The target was FabG, a bacterial 3-oxoacyl-[acyl-carrier-protein] reductase of fatty acid synthesis. The site combined a helix carrying both charged and nonpolar side chains with neighbouring loops rich in hydrophobic residues. The binder was a nanobody (VHH).

Target sequence: MANLKGKVAVVTGSSRGIGAAIAQRLAADGAAVVVNYVASADKAQAVVERIRQAGGKAVAIQADMGDWSQAQMLVQKAVPEYGRLDILVNNAVQEVGREPIEDLTEEFTHKQFAVNVIGPIAAMQAAAPLLPEGGRIINISSCVTVHPVPWSTVYSATKAGIEAATRSLAAELGPRNITVNTIGVGFTKTDLIGTNTKEQDDALIARTPLGRIGEPEDIADAVSLLASSDSRWITGQLVLASGGIVP

Starting nanobody: QVQLVESGGGLVQPGGSLRLSCVASGFPDRLLPNLTMGWFRQAPGKEREGLSLIDIADPSYTSYSDSVKGRFTISRDNAKNTVYLQMNSLKPEDTAVYYCVAVVILATGAESYWGQGTQVTVSS

Here is the predicted structure of the unmutated complex.
């Protein structure tokens, strides 16, 4: 397990799914964790309670990551809550569905970019002056930026965008020994993916060398690796945590 | 519109063989690299059971359920947009409606398309 005692993490979109698993894992590693939600205060408080029952520290803070000022406020709140900021995990994502090209709207496109790109950039801007030497920024992307699937034009563009921003900010923050990385996630059992039927799971498994659908904890463990001091020579990278799937 | 049409079912004696065919049409060419096809069956009073899957772009991605492994073989003919299920050493327990399925992998997971089924009856 990573040793994050005395560290403080902000995990965006962490009331459920992958974000909740990340928050729980970083707390188990010893970090104090800011849990983020937009509408589901009860789910966010349940995550906080699980962390506290396991002996960790957490607080839930409402912020809409599609709003520039709220994204910055969330990150800044780490200081009055826990005295510092060491780790920013940009996990919040606008819910995605089918995007056949003929069905795209301007409104959908703007909303996707606001939550998936602009909000994370606002959060990273707020984090940069707060992070000490050895700080970490970890952005959650998707394996579909490398292994494309149809009907995901806007979603894929937003995730590729944050991957590019990761490389640029890594170069900028490297002199301060702050790493900036992206995890490209595969298909995991979360509310975002929904409940698959057996033939749907079987198709994904058949294309996955590690032979199973991912769990939120598989992603949380990858985040823990990139948050640890052992990752100090890894920056500006896209790391696929996907079981090796080629969809 | 996407259509899957099964054929090749019928009545066969125990120990016999049948070859099922499924012809796919209406898939946009861009979906073919992400397309997995295969076979499920449903016996009377039982839940639908997955039998075999094959990736249309890369046949090294094939799978079989334990109940049919060694007896059933899935194959494809991409020129004819057809997937086959060769069923050997048939048993009365193999009696079911056999369905062709196609699965498209998307960013949100997967989508399924089903044929209408073909009856296989194994009896003496």

Residues were numbered sequentially along each chain, not by an antibody scheme. At the start, the binder's CDR3 reached from the target helix around E199 to R207 across to loop residues V96, R98 and W151. CDR1 lay by target P150 and R207, while CDR2 and part of the framework met the helix. All structures and binding effects here were computed, and would need experiments to confirm them. Each design was compared with its parent, the best design up to that point.

Predicted binding after N34L was about the same. In CDR1, binder N34 had rested on target P150 and hydrogen-bonded to the backbone of P247. Leucine gave up that bond but kept the P150 contact and a main-chain bond to target R207, so the amide appeared dispensable. The parent stayed.

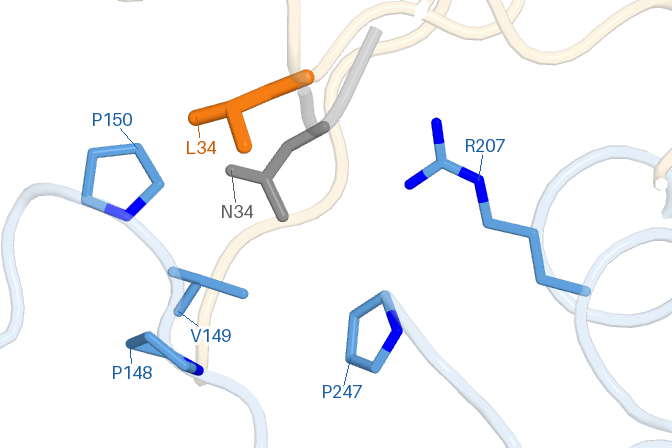
N34L, with the old side chain in gray, the new one in orange and target residues, including P150, R207 and P247, in blue. These views use one predicted model apiece and draw its polar contacts as dashes; the text goes by what most predictions agree on, which may be fewer bonds.

Note on A107W: predicted binding went down sharply. The small CDR3 alanine had sat against target Y155, and with tryptophan the binder could not be placed reliably. An indole was probably too large for the space at this part of the loop. The mutation was dropped.

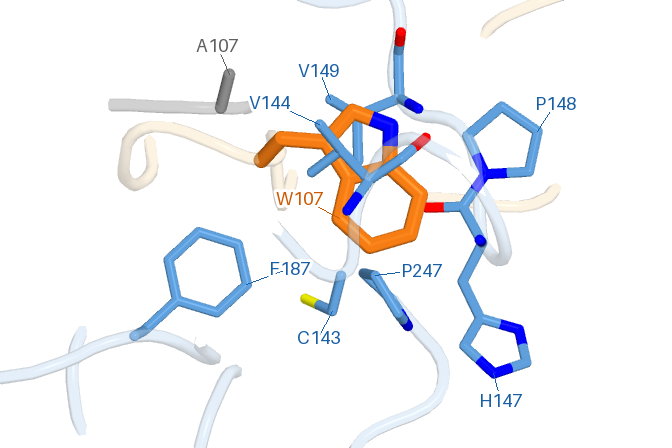
A107W laid onto the parent's pose, near target V144, H147, V149 and F187.

Against the target, S112Q made for a worse binder in the prediction. Binder S112, late in CDR3, had hydrogen-bonded to both E199 and Q200 on the target helix. The variant gave no dependable structure, but a plausible reading was that the longer glutamine could not put its polar group where the short hydroxyl had fitted. Serine was retained.

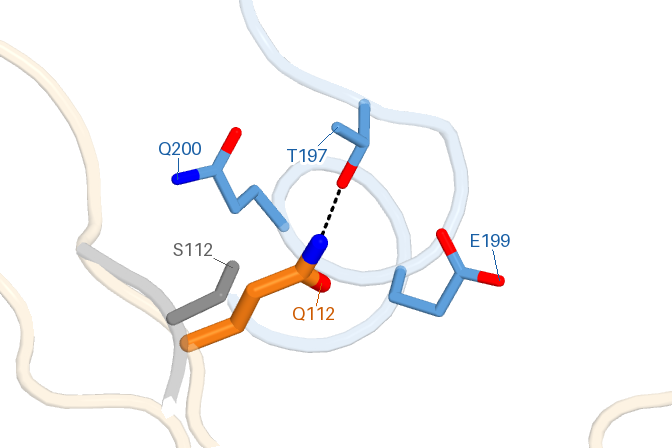
S112Q beside target T197, E199 and Q200.

Assessed I105W, A107K and E111M together; the binder was predicted to underperform the parent by a wide margin. In the parent's CDR3, I105 had nestled among target F187, L204, R207 and P247, A107 had touched target Y155, and E111 had paired with target R98. The mutations added bulk and a positive charge while removing the salt-bridging acid. Any of these could have hurt, and the pose was too uncertain to separate them. None was kept.

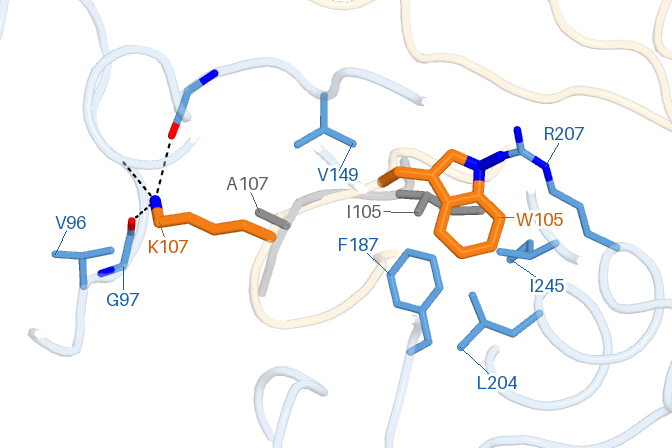
I105W and A107K among target V96, W151, F187, L204 and R207.

With L31P, the modelled complex seemed more tightly bound. Binder L31 in CDR1 had leaned on target P150 and W151, whereas proline made no lasting contact. Binder L106 also lost target P150, and binder T108 lost target G97. The contacts did not explain the gain, although proline might have restricted the loop to a useful shape. This design became the parent.

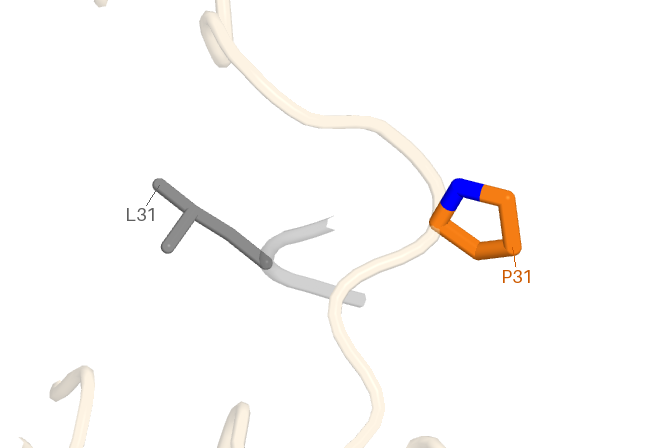
L31P, with the old binder laid onto the new pose and no target residue close enough to draw.

With T36V, the binder's predicted hold on the target was essentially unchanged. Valine has the shape of threonine, with a methyl in place of the hydroxyl. This CDR1 residue accordingly stayed against target A203 and lost its hydrogen bond to R207, apparently at little net cost. The parent was not replaced.

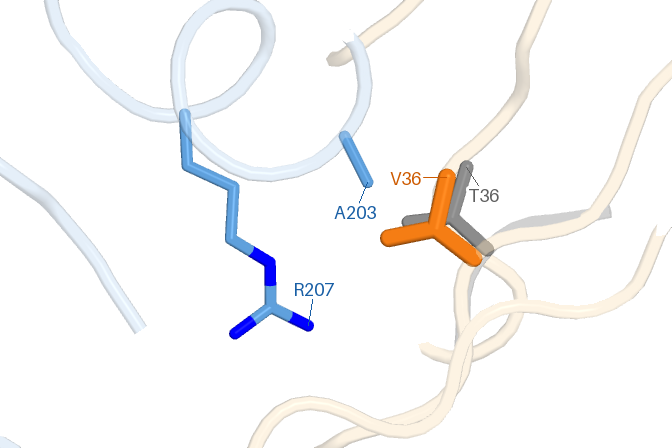
T36V next to target A203 and R207.

Computed binding after P28V, L53N and L106K was much weaker. Binder P28 in CDR1 had made no persistent contact, L53 in CDR2 had covered target D202 and A203, and L106 in CDR3 had lain on target W151. No reliable pose emerged. Making both leucines polar may have spoiled their packing, though a change in CDR1 shape could also have contributed. The set was discarded.

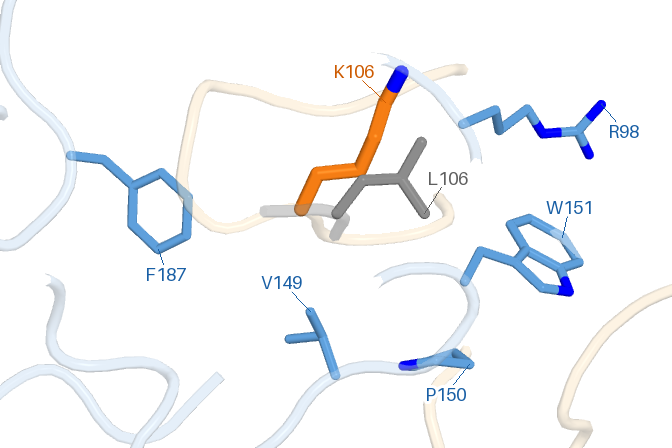
L106K laid onto the parent's pose, near target R98, P150 and W151.

Note on R30Y, P31L and T36V: predicted binding went up. In CDR1, Y30 reached target P150 where arginine had made no stable contact, and the restored L31 again met target P150 and W151. Binder V36 traded the hydrogen bond to target R207 for packing against it, while binder N34 slipped off P150. Better nonpolar coverage was a reasonable explanation, but no single mutation could be credited, and T36V alone had been neutral. All three were carried forward.

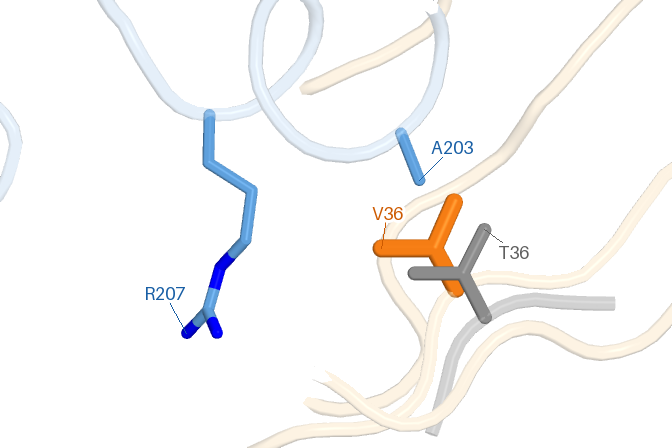
T36V, one mutation of this design, with target A203 and R207.

Against the target, Y30R, P33S and A110P made for a binder of about unchanged predicted strength. Binder R30 exchanged packing on target P150 for contact with W151 and a salt bridge to E102. Binder S33 lost the main-chain bond that proline had made to target R207. In CDR3, P110 kept alanine's contacts with target Q200 and added N196 and L204. Gains and losses may have cancelled, and the parent stood.

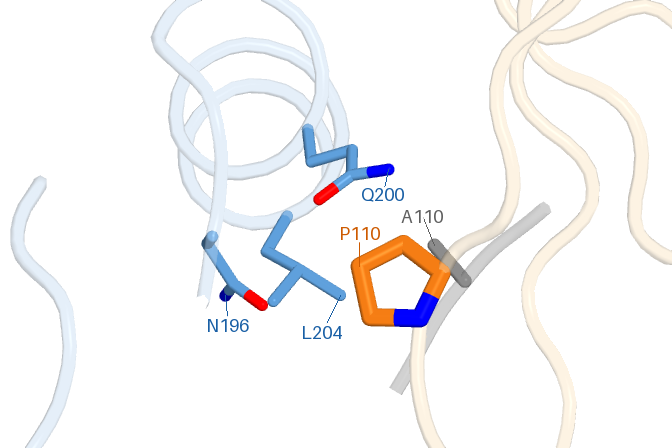
A110P, one mutation of this design, with target N196, Q200 and L204.

Assessed S112D; the binder fell far below the parent in predicted binding. Aspartate kept a hydrogen bond to target Q200 but lost serine's bond to E199. Binder V101 and V103 also came away from E199, and binder F40 from target K198. Placing a carboxylate beside E199 probably repelled it, and a new salt bridge between that glutamate and binder R48 did not compensate. Serine stayed.

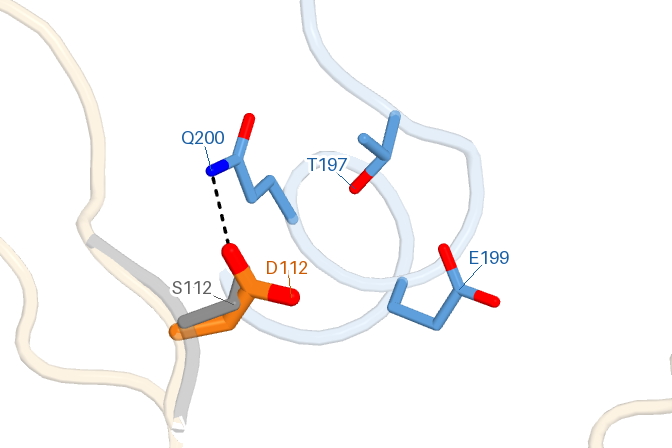
S112D beside target T197, E199 and Q200.

With T108S, the modelled complex seemed about as tightly bound. Both side chains at this CDR3 position touched target V96, suggesting that threonine's extra methyl contributed little. The parent kept T108.

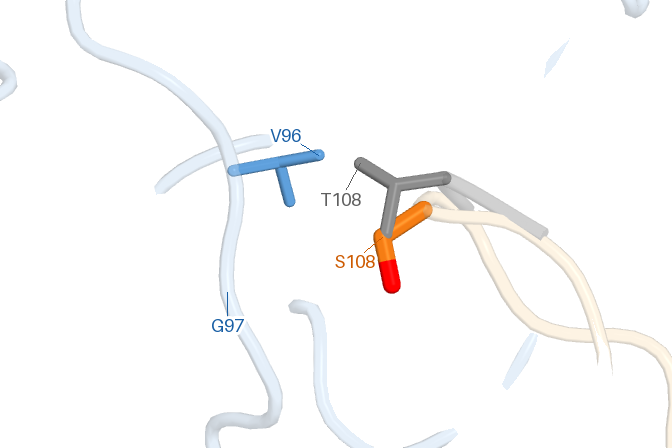
T108S near target V96 and G97.

With N34F, Y61R and E111K, the binder's computed hold stayed about level. Binder F34 swapped a hydrogen bond to the target P148 backbone for packing across V149 and P150. In CDR2, where tyrosine had only grazed the target, R61 met target V246 and bonded to the P247 backbone, but sat near the positive R207. Binder K111 lost the salt bridge to target R98, although the backbone of binder A110 picked up a bond to that arginine. These exchanges may have balanced, and none was adopted.

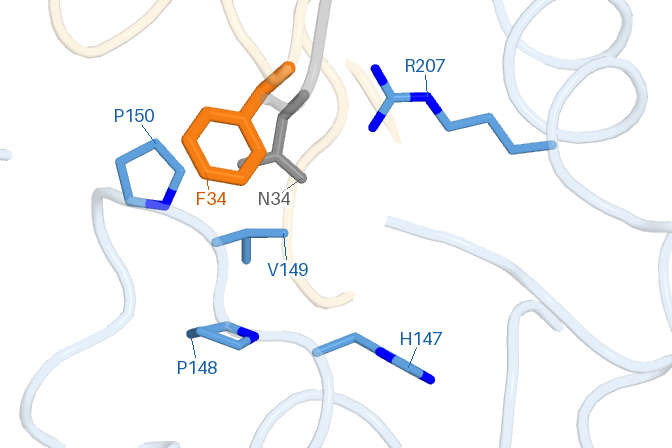
N34F against target P148, V149, P150 and R207.

Predicted binding after N34W, A107I and E111M was weaker. Binder W34 lost the bond to target P148 but spread over P148 to P150 and P247. Binder I107 reached beyond target Y155 to V96, V144 and S152, and binder M111 lay on target R98 and W151 without a salt bridge. Broader contact was thus no guarantee of improvement. Crowding at binder position 107 or the lost charge pair might have been responsible, but neither was isolated. The parent remained.

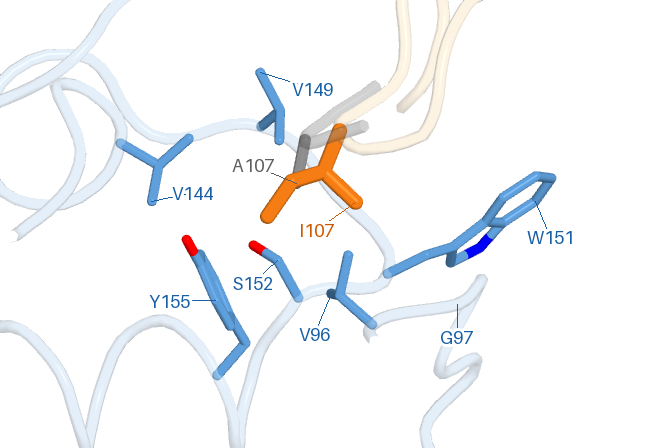
A107I among target V96, V144, S152 and Y155.

Note on A110P alone: predicted binding went up. Proline preserved alanine's packing and main-chain bond with target Q200, and its ring extended to target N196 and L204. Binder T108 also regained target G97. The ring probably filled space beside the helix while stiffening CDR3. The result also suggested that Y30R and P33S together had offset this benefit earlier. This design became the parent.

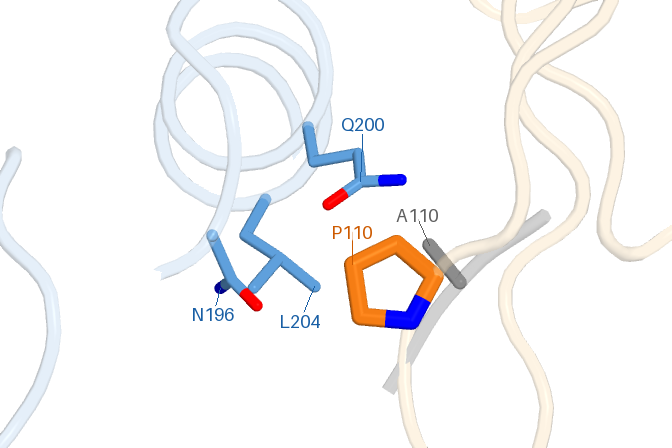
A110P beside target N196, Q200 and L204.

Against the target, N34F, Y61R and P110I made for a worse binder by prediction. Binder F34 settled on target P148 to P150, which asparagine had only brushed. Binder R61 left tyrosine's contact with target V246 for R207 and the A206 backbone. Binder I110 held target Q200 and L204 but lost N196. Giving up proline's fit and rigidity was a plausible cause, though it could not be separated from the other mutations. The parent was kept.

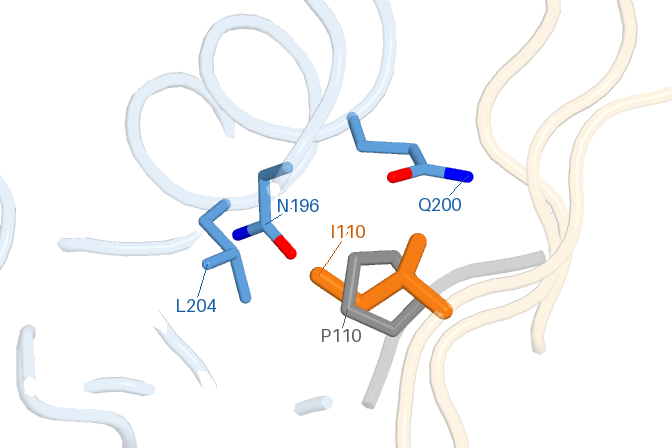
P110I beside target N196, Q200 and L204.

Assessed Y61P; the binder was predicted to perform like the parent. Tyrosine had rested on target V246, whereas proline had no consistent partner, and binder N34 gained a hydrogen bond to the target P247 backbone. The tyrosine contact seemed either minor or easily compensated. The mutation was not carried forward.

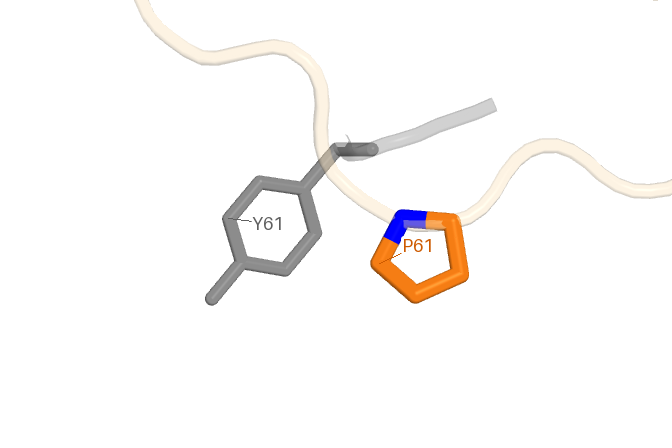
Y61P, with the old binder laid onto the new pose and no target residue near enough to draw.

With N34Y, the modelled complex seemed just about as tightly bound. Tyrosine replaced asparagine's glancing contacts with a hydrogen bond to the target P148 backbone and packing on V149, P150 and P247. The contacts did not explain why this brought no gain. The parent stayed.

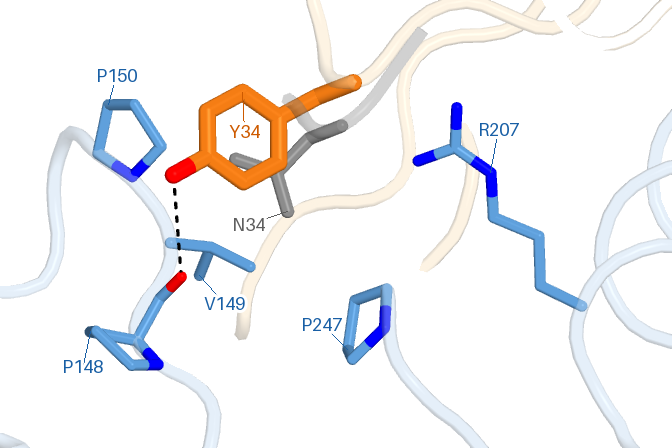
N34Y with target P148, V149, P150 and P247.

The best design overall carried R30Y, T36V and A110P relative to the start. It ranked far above the starting nanobody in predicted binding, and its interface was modelled with confidence.

Final nanobody: QVQLVESGGGLVQPGGSLRLSCVASGFPDYLLPNLVMGWFRQAPGKEREGLSLIDIADPSYTSYSDSVKGRFTISRDNAKNTVYLQMNSLKPEDTAVYYCVAVVILATGPESYWGQGTQVTVSS

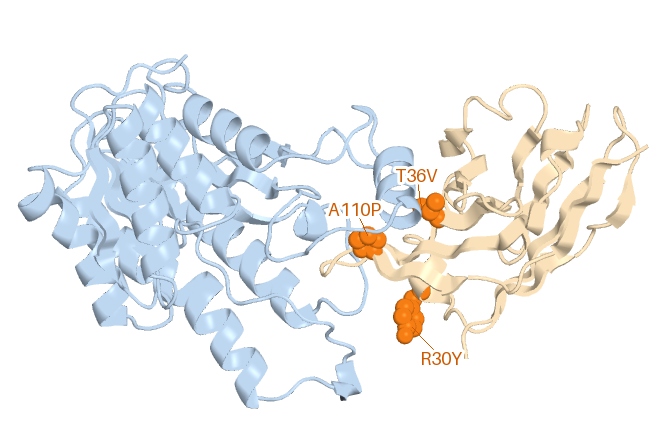
The whole final complex, with the target in pale blue, the binder in pale orange and the side chains that differ from the start as orange spheres.

The predictions favored a binder that fitted closely along the target helix. That meant a short, neutral hydroxyl at binder S112 for target E199 and Q200, and proline at binder 110 against target N196, Q200 and L204. Hydrophobic binder residues V36, F40, L53, V101, V103, I105 and W114 lined the same helix. On the target's P150 and W151 loop, the best design placed the aromatic and aliphatic side chains of Y30, L31 and L106, with the small A107 nearby against target Y155. Binder acids D55 and E111 paired with target R207 and R98, respectively, though neither was varied alone.

The clearest things to avoid were an acid or a longer side chain at binder 112 and a bulky ring at 107. Polar replacements for L53 and L106, and tryptophan at 105, were suspect but appeared only in combinations. Binder positions 34, 61 and 108 tolerated the single mutations tried, with no predicted gain.